# A minibinder against signal peptidase I from Verrucomicrobiaceae

The surface covered by this binder consisted largely of loops, in which serine, glycine and asparagine lay among hydrophobic and aromatic side chains. It belonged to a signal peptidase I from Verrucomicrobiaceae, a member of the enzyme family that removes signal peptides from exported proteins. All structures and outcomes described here were computed, and none was confirmed by experiment.

Target sequence: MAKNKMPIKMISRSFAAVVIVASLVGCTKKKMRYESASMEPAIKSGEVIYVDLKAYSGVGPIRWDVVVFESPVGGGGHWASRVVGLPGETIDIRSGNVVIDGKEETLPPRLSIGGYKLPKGDLASSAPGPVSFPFKIPAGSYFVLGDNVGNALDSRYWGGLDDAKILGKVPGK

Starting sequence of the 82-residue binder: MKKALQVYWRDEDGILYTIFISREEDGKFSIWFFFGDEPPIYLEVDPSKEAVRKKLEELAEEYPIPEEVIEEILDFVEEELN

In silico complex, binder last:
């Protein structure tokens, strides 16, 4: 019986986590191919997604939305992550659970497996953005996590996501 | 302005590995390496192809990093250095 495991040679690259394809005619949604494993299983790597560019006209993201945003590391591309913390909230992560303003939240099942981990390596203590918990989310900012918590460079490492960086919503995720 | 590259792959057992590399405002490269449920590895590397190659090859001694991943990252580094 043939193995379903992918060989080590399966490699994907991008200058951005998401490659934006021109929008369909008469539509406020943009078609994108998501070239990251950071949102698995909600978004598989290589999956074509649609970004609702008008989702946040007048209001911001709500908790559990999947948003596409400009990379916080500058210079390139768009990433996707799930909104977990809202502006002005204080977020903590305890024993794999999210605590918002002192109250434990029920996580979607795939987010219950891990939390923040201190990085390792020669300069781990100088890594940008180990977030101190509890973390007060600035006004106009969000705290986001990748659904694939072990393979996502998200707010646990770089802090709040400025709402000005948010492009739109990935509906149905 | 800095740019970033993300590369991911799976080994024969399906374990996911991801490298994020970006060029920082000070000109150095930062590398985040994620694998399994382990703490990620963070590296800060001088802005040269040779320095980045050396660090990637050191990681490859412990982790199954394909040569084509190393070459893709080095191509990105070369583009950023002009």
């Amino acid at each position: 019986m043939a193995k379903n495991k992918m060989p080590i040679k399966m490699i994907s690259r991008s200058f951005a986590a998401v490659v934006i394809v021109a929008s369909l005619v008469g539509c406020t949604k943009k078609k994108m191919r998501y070239e990251s494993a950071s949102m698995e299983p909600a978004i598989k790597s290589g999956e074509v997604i649609y970004v609702d560019l008008k989702a946040y006209s007048g209001v911001g993201p709500i908790r559990w939305d999947v948003v596409v945003f400009e990379s916080p590391v500058g210079g390139g591309g768009h990433w996707a992550s799930r909104v977990v913390g809202l502006p002005g909230e204080t977020i903590d992560i305890r024993s794999g659970n999210v605590v918002i303003d002192g109250k434990e939240e029920t996580l979607p099942p795939r987010l219950s497996i891990g939390g923040y981990k201190l990085p390792k390596g020669d300069l781990a203590s100088s890594a940008p953005g180990p977030v101190s918990f509890p973390f007060k989310i600035p006004a106009g900012s969000y705290f986001v996590l990748g659904d694939n918590v072990g393979n996502a460079l998200d707010s646990r490492y770089w802090g709040g996501l400025d709402d000005a960086k948010i492009l739109g919503k990935v509906p149905g995720k | 302005m800095k740019k970033a590259l993300q590369v991911y792959w799976r080994d024969e057992d399906g374990i996911l590995y991801t490298i994020f590399i970006s060029r920082e405002e000070d000109g150095k490269f930062s590398i985040w390496f994620f694998f399994g449920d382990e703490p990620p590895i963070y590296l800060e590397v001088d802005p040269s192809k040779e320095a980045v190659r050396k660090k990637l090859e050191e990681l490859a001694e412990e982790y199954p990093i394909p040569e084509e991943v190393i070459e893709e990252i080095l191509d990105f580094v070369e583009e950023e250095l002009n």

The starting design presented four strands and their adjoining loops to the target. Its first strand ran past the target's Ser36, Glu40 and Ser45, while the binder's Phe20, Trp32 and Phe34 gathered around the target's Leu153. Each variant was built from, and compared with, the best design up to that point, termed the parent sequence.

## Y8W

Y8W left predicted affinity essentially unchanged and was not retained. On the binder's first strand, Tyr8 had touched the target's Ser36 and hydrogen-bonded to Ser45. Tryptophan bonded to the target's Ser12 instead and rested against Met10 and Ser45, so one set of interactions appeared to compensate for another.

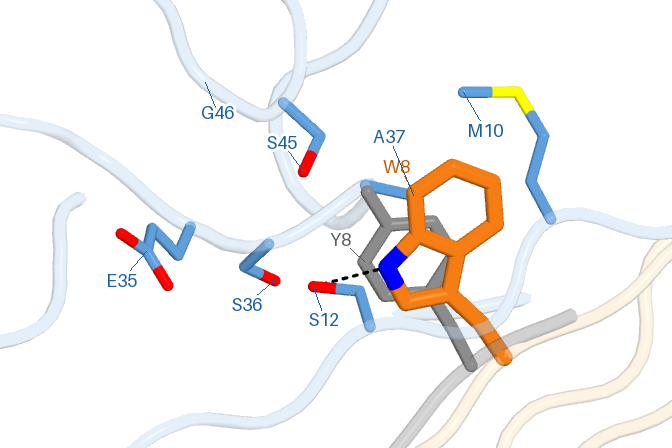
Y8W near the target's Met10, Ser12, Ser36 and Ser45, with the old side chain in gray, the new one in orange and target residues in blue. In every panel, a dashed line is a polar contact in that particular model; the description keeps to bonds found in a majority of the models.

## G14F/D37E

G14F/D37E performed much like the parent sequence in silico and was set aside. Binder position 14, on the second strand, made no lasting target contact as either residue. The loop residue Asp37 had formed a backbone hydrogen bond with the target's Lys117, which Glu37 lacked, suggesting that this bond was dispensable.

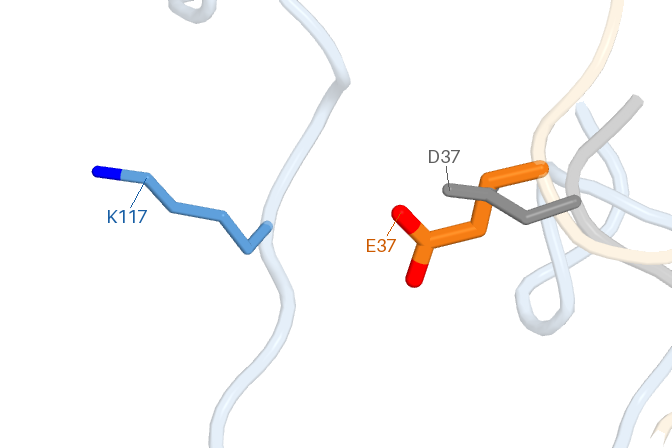
D37E beside the target's Lys117.

## F34V

F34V was expected to be a much weaker binder and was discarded. Phe34, on the binder's third strand, had lain against the target's Asn151, Ala152, Leu153 and Tyr157. With valine, the complex could not be modelled reliably. A short, branched side chain probably could not fill the space occupied by the aromatic ring.

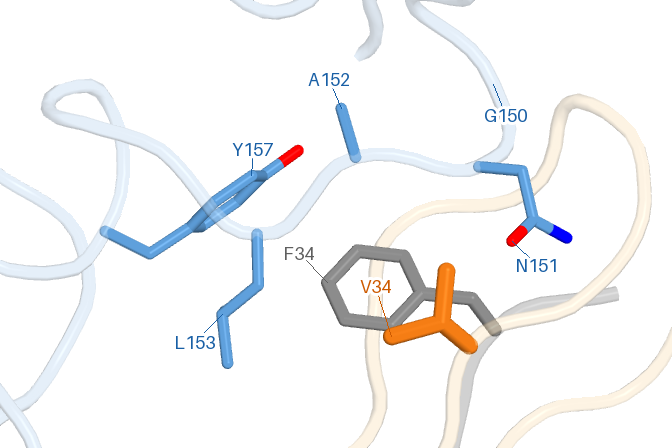
F34V near the target's Asn151, Ala152, Leu153 and Tyr157.

## L16I/S22G

Predicted affinity held steady with L16I/S22G, and the parent sequence stood. On the binder's second strand, Ile16 preserved leucine's contacts with the target's Ala37 and Asn151 and added a backbone hydrogen bond to the latter. Gly22 gave up only a glancing contact with the target's Val73. Either aliphatic side chain seemed adequate at position 16.

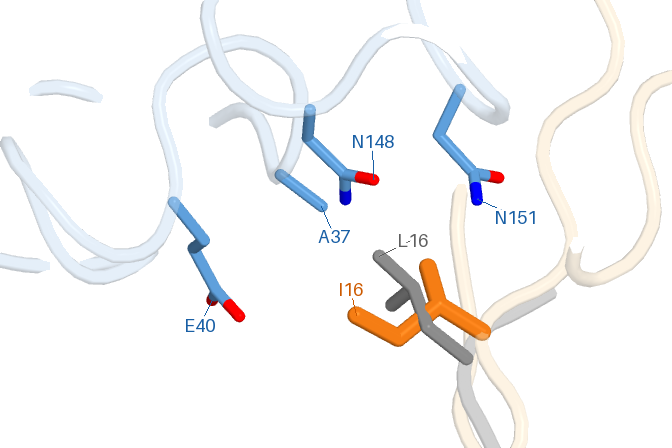
L16I with the target's Ala37, Glu40, Asn148 and Asn151.

## Y17R/F34L

Y17R/F34L was predicted to weaken binding severely and was rejected. No dependable binding arrangement emerged. The binder's Tyr17, on the second strand, had only grazed the target's Asn151, whereas Phe34 had been closely engaged. In light of F34V, loss of the ring was the likelier cause, although a contribution from Arg17 could not be excluded.

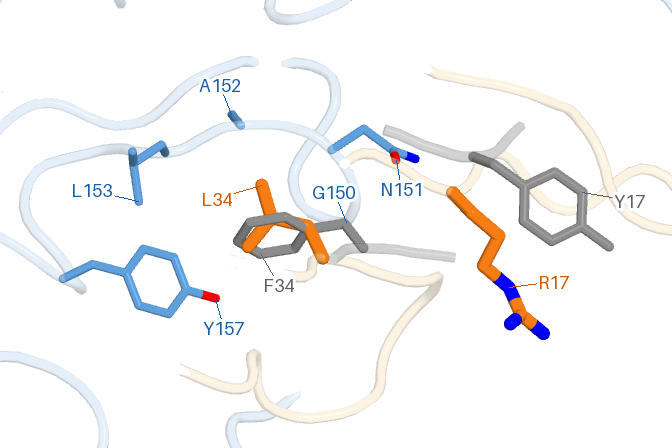
F34L and Y17R near the target's Asn151, Leu153 and Tyr157.

## Q6E/Y8H

Q6E/Y8H outperformed the starting design in silico and became the parent sequence. Both mutations lay on the binder's first strand. Glu6 kept glutamine's hydrogen bond to the target's Ser36, while His8 kept the bond to Ser45 and newly touched Ala37. The binder shifted, losing backbone hydrogen bonds to the target's Lys117 and Lys120. A carboxylate is a good acceptor for a serine hydroxyl, and a compact imidazole may have fitted these small residues better, but neither mutation was tested alone.

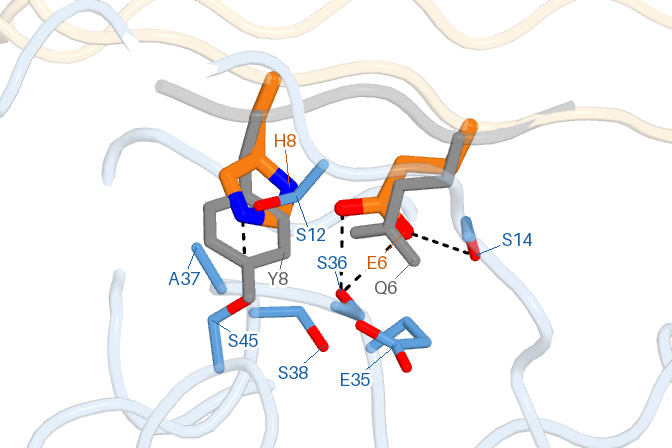
Y8H and Q6E facing the target's Ser36, Ala37 and Ser45.

## K2Y

With K2Y, predicted affinity neither rose nor fell appreciably, and Lys2 was kept. This binder loop position hydrogen-bonded to the target's Gly75 from backbone to backbone, an interaction available to either residue. The binder moved and recovered its bonds to the target's Lys117 and Lys120, without evident benefit.

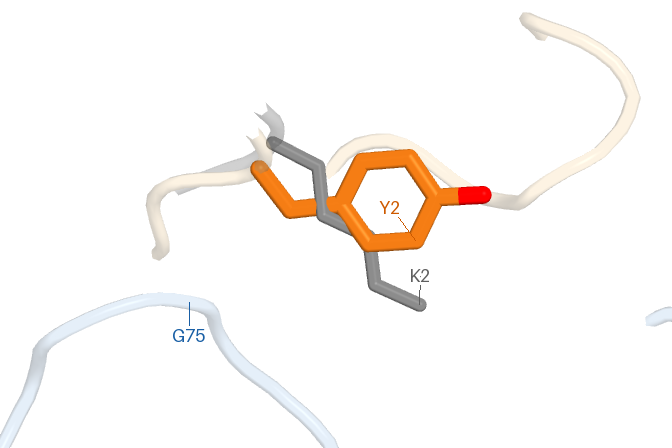
K2Y beside the target's Gly75, with the old binder laid onto the new pose.

## K3S/G14A/G36Y

K3S/G14A/G36Y was expected to bind about as well as the parent sequence and was not adopted. In the binder's loops, Ser3 only brushed the target's Phe15 and Gly75, the latter previously contacted by Lys3, and Tyr36 skimmed the target's Gly150 and Asn151 as glycine had. Ala14 remained uninvolved. New contacts elsewhere, including a salt bridge from binder Glu79 to target Arg13, brought no net gain.

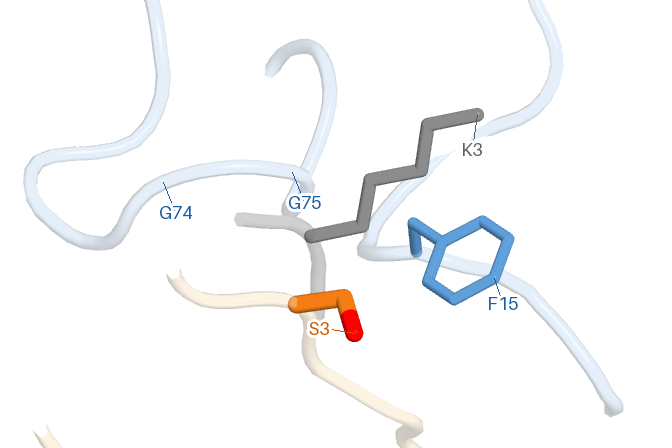
K3S near the target's Phe15, Gly74 and Gly75.

## W32M

Predicted affinity fell with W32M, so tryptophan was retained. From the binder's third strand, Trp32 had spanned the target's Pro128, Leu153 and Tyr157. Methionine exchanged Pro128 for Pro119 as the binder repositioned. Proline rings stack favorably on aromatic faces, and a narrow, flexible chain was probably a poor substitute for the broad indole.

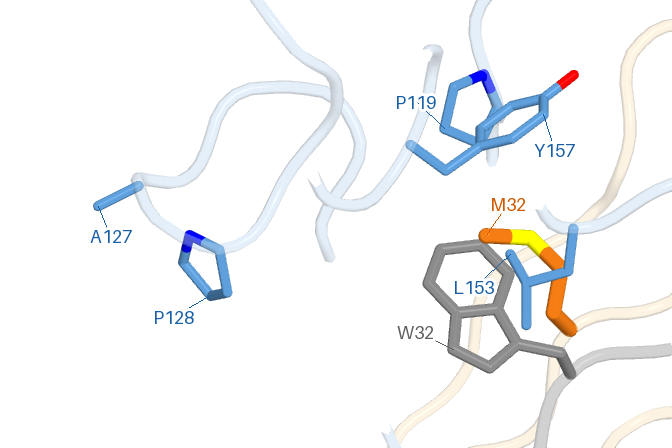
W32M among the target's Pro119, Pro128, Leu153 and Tyr157.

## V7A/R10M/E38Q

V7A/R10M/E38Q underperformed in silico and was dropped. Arg10, on the binder's first strand, had formed a salt bridge with the target's Glu40. In the shifted complex, Met10 instead made a backbone hydrogen bond to the target's Ile8. Ala7 made only marginal contact, and the loop residue Gln38 made no persistent one. The lost charge pair was a plausible cause, though this variant did not isolate it.

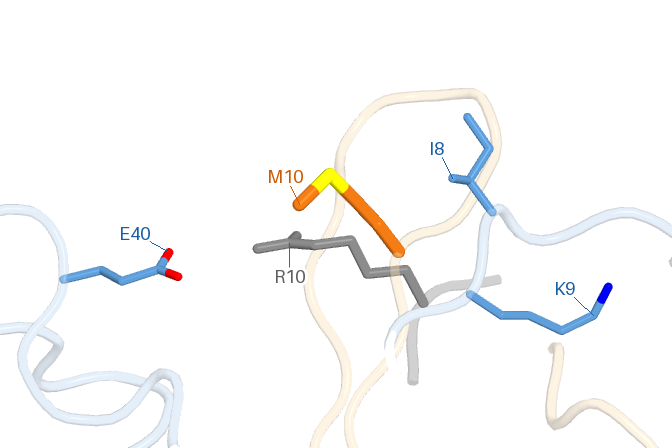
R10M with the target's Ile8, Lys9 and Glu40.

## E6R/P40Y/L43D

E6R/P40Y/L43D was predicted to weaken binding sharply and was abandoned. The complex was too uncertain for new contacts to be assigned. The binder's Glu6 had bonded to the target's Ser36, and its loop residue Pro40 had leaned on the target's Tyr157, while Leu43 on the fourth strand had no regular partner. Either the charge reversal or the removal of a rigid proline could have been disruptive, but the mutations could not be separated.

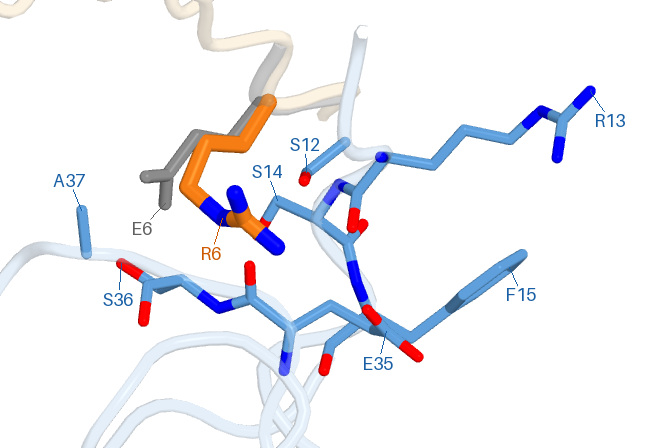
E6R near the target's Arg13, Glu35 and Ser36, with the variant laid onto the earlier design's pose.

## R10L

R10L was expected to be a weaker binder and was not kept. The salt bridge to the target's Glu40 again disappeared, and the binder shifted so that Leu10 bonded through its backbone to the target's Lys9. As a single mutation, R10L supported the inference that position 10 benefited from a positive charge that neither leucine nor methionine could supply.

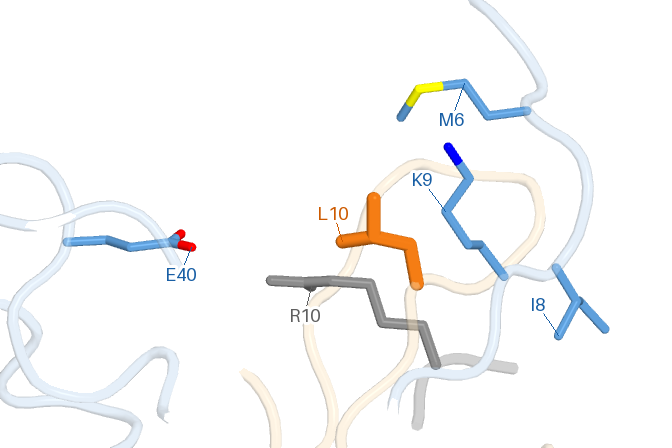
R10L near the target's Lys9 and Glu40.

## P39L

P39L lowered predicted affinity, leaving the parent sequence in place. Both proline and leucine at this binder loop position touched the target's Lys120, so the contacts did not explain the result. Proline may have held the loop in a useful shape by restricting its backbone.

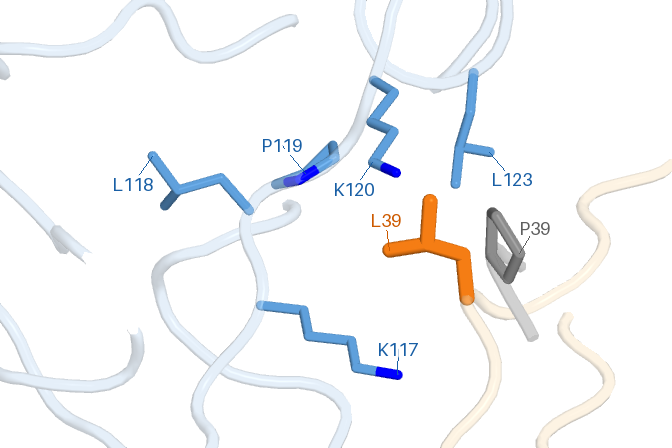
P39L beside the target's Pro119, Lys120 and Leu123.

## A4E

A4E was predicted to strengthen binding and was carried forward. Ala4, on the binder's first strand, had made no sustained target contact. With the binder repositioned, Glu4 hydrogen-bonded to the target's Ser71 and Trp79 and to the backbone of Gly75 and Gly77. Hydroxyl, indole NH and backbone amide groups can all donate to a carboxylate, so glutamate probably filled a polar site beyond alanine's reach.

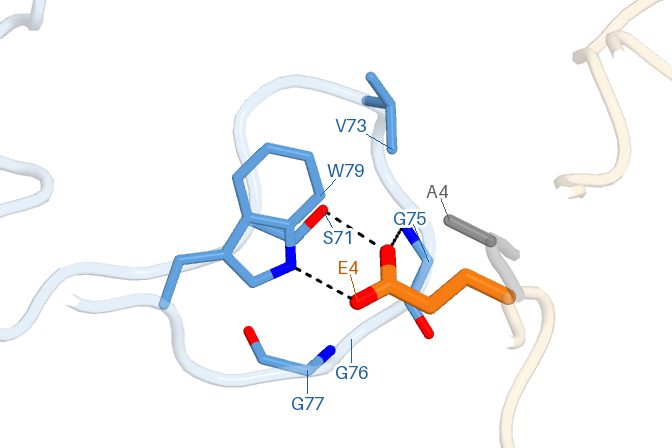
A4E with the target's Ser71, Gly75, Gly77 and Trp79.

## E12K/E24M/L43E

Predicted affinity rose with E12K/E24M/L43E, which became the parent sequence. The binder's loop residue Glu12 had lightly touched the target's Lys5, Met6 and Ile8, but Lys12 did not engage them. Positions 24 and 43, on the second and fourth strands, had no stable target contact before or after. The binder shifted, yet direct contacts offered no explanation for the gain.

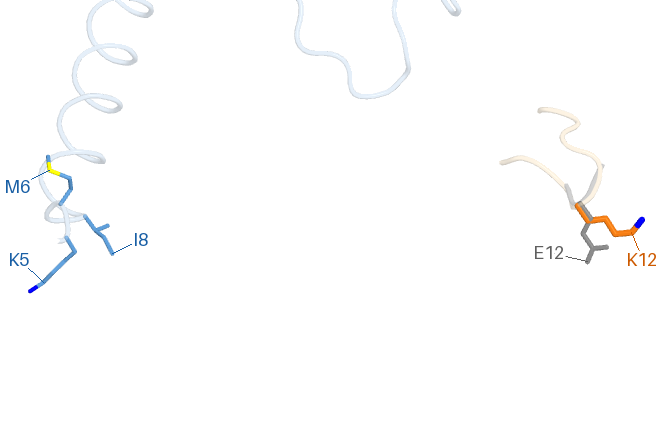
E12K near the target's Lys5, Met6 and Ile8.

## E25K/I41T/E62K

E25K/I41T/E62K was expected to be a stronger binder and replaced the parent sequence. Thr41, on the binder's fourth strand, gained a faint contact with the target's Pro128, while loop position 25 and helical position 62 remained unengaged. As the binder adjusted, its Leu16 contacted the target's Ala37 and its Phe34 left the target's Tyr157. Placement or overall charge may have mattered, but no single mutation could be credited.

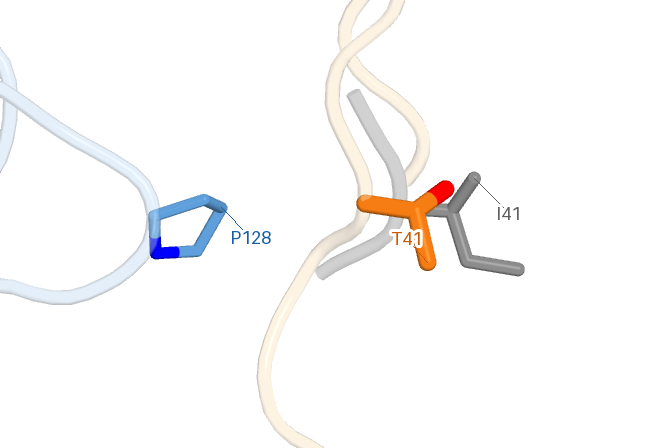
I41T beside the target's Pro128.

## E4Q/T41E/Y42F

E4Q/T41E/Y42F underperformed by a wide margin in silico and was rejected. The binder's Gln4 kept a hydrogen bond to the target's Ser71 and gained one to the Gly76 backbone, but lost those to Trp79 and Gly75. On the fourth strand, Glu41 and Phe42 left the target's Pro128 for Lys120, with Phe42 also reaching Asp122, Leu123 and Ser126. A neutral amide may have suited the donor-rich site less well than a carboxylate, although displacement of the fourth strand could equally have been responsible.

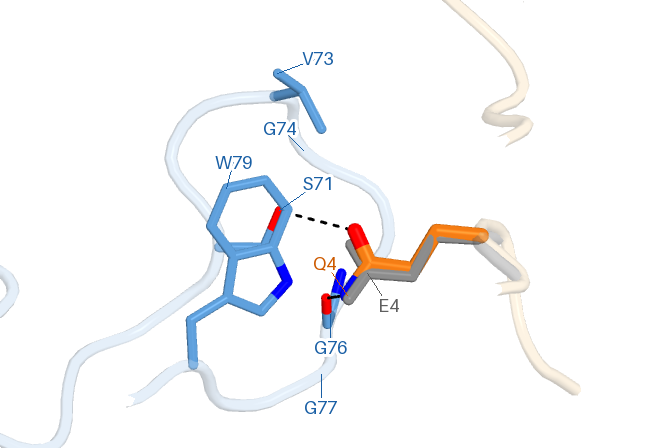
E4Q near the target's Ser71, Gly76 and Trp79, with the old binder laid onto the new pose.

## The resulting design and the target's preferences

The best design overall carried A4E/Q6E/Y8H/E12K/E24M/E25K/I41T/L43E/E62K. It was expected to be a much stronger binder than the starting design, and its interface was modelled with confidence.

Final sequence: MKKELEVHWRDKDGILYTIFISRMKDGKFSIWFFFGDEPPTYEEVDPSKEAVRKKLEELAEKYPIPEEVIEEILDFVEEELN

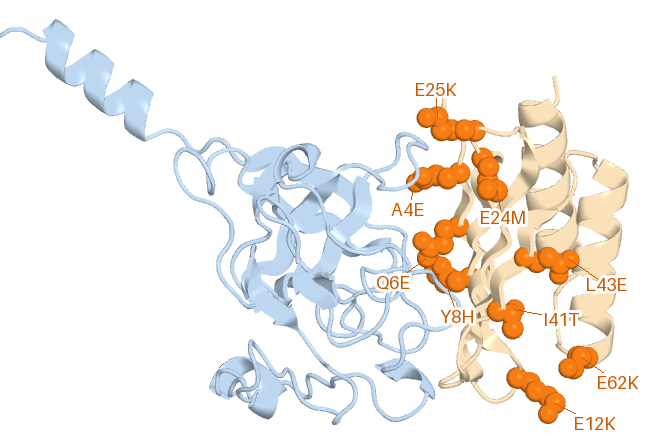
The final complex, with the target in pale blue, the binder in pale orange and side chains that differ from the start as orange spheres.

The predictions favored a polar first strand next to an aromatic patch. On that strand, the clearest preferences were glutamate at binder position 4, facing the target's Ser71, Gly75 and Trp79, and arginine at position 10, opposite the target's Glu40. Glu6 and His8 were favored as a pair against the target's Ser36 and Ser45.

In the aromatic patch, the predictions favored the binder's Trp32 against the target's Pro128, Leu153 and Tyr157, and Phe34 against the target's Asn151 to Leu153. Proline was preferred at binder position 39, and either leucine or isoleucine served at 16. The binder's Thr18, Phe20, Pro40 and Tyr42 also held contacts, but none was varied alone.

The changes to avoid, according to these predictions, were aliphatic replacements for the rings at 32 and 34, hydrophobic replacements for Arg10, and leucine at 39. Mutating Glu4, Glu6, Pro40 or Tyr42 also appeared risky, though only on the evidence of combined mutations. Added contacts were not sufficient in themselves, and the predictions were best served by side chains whose shape and charge matched the target surface facing them.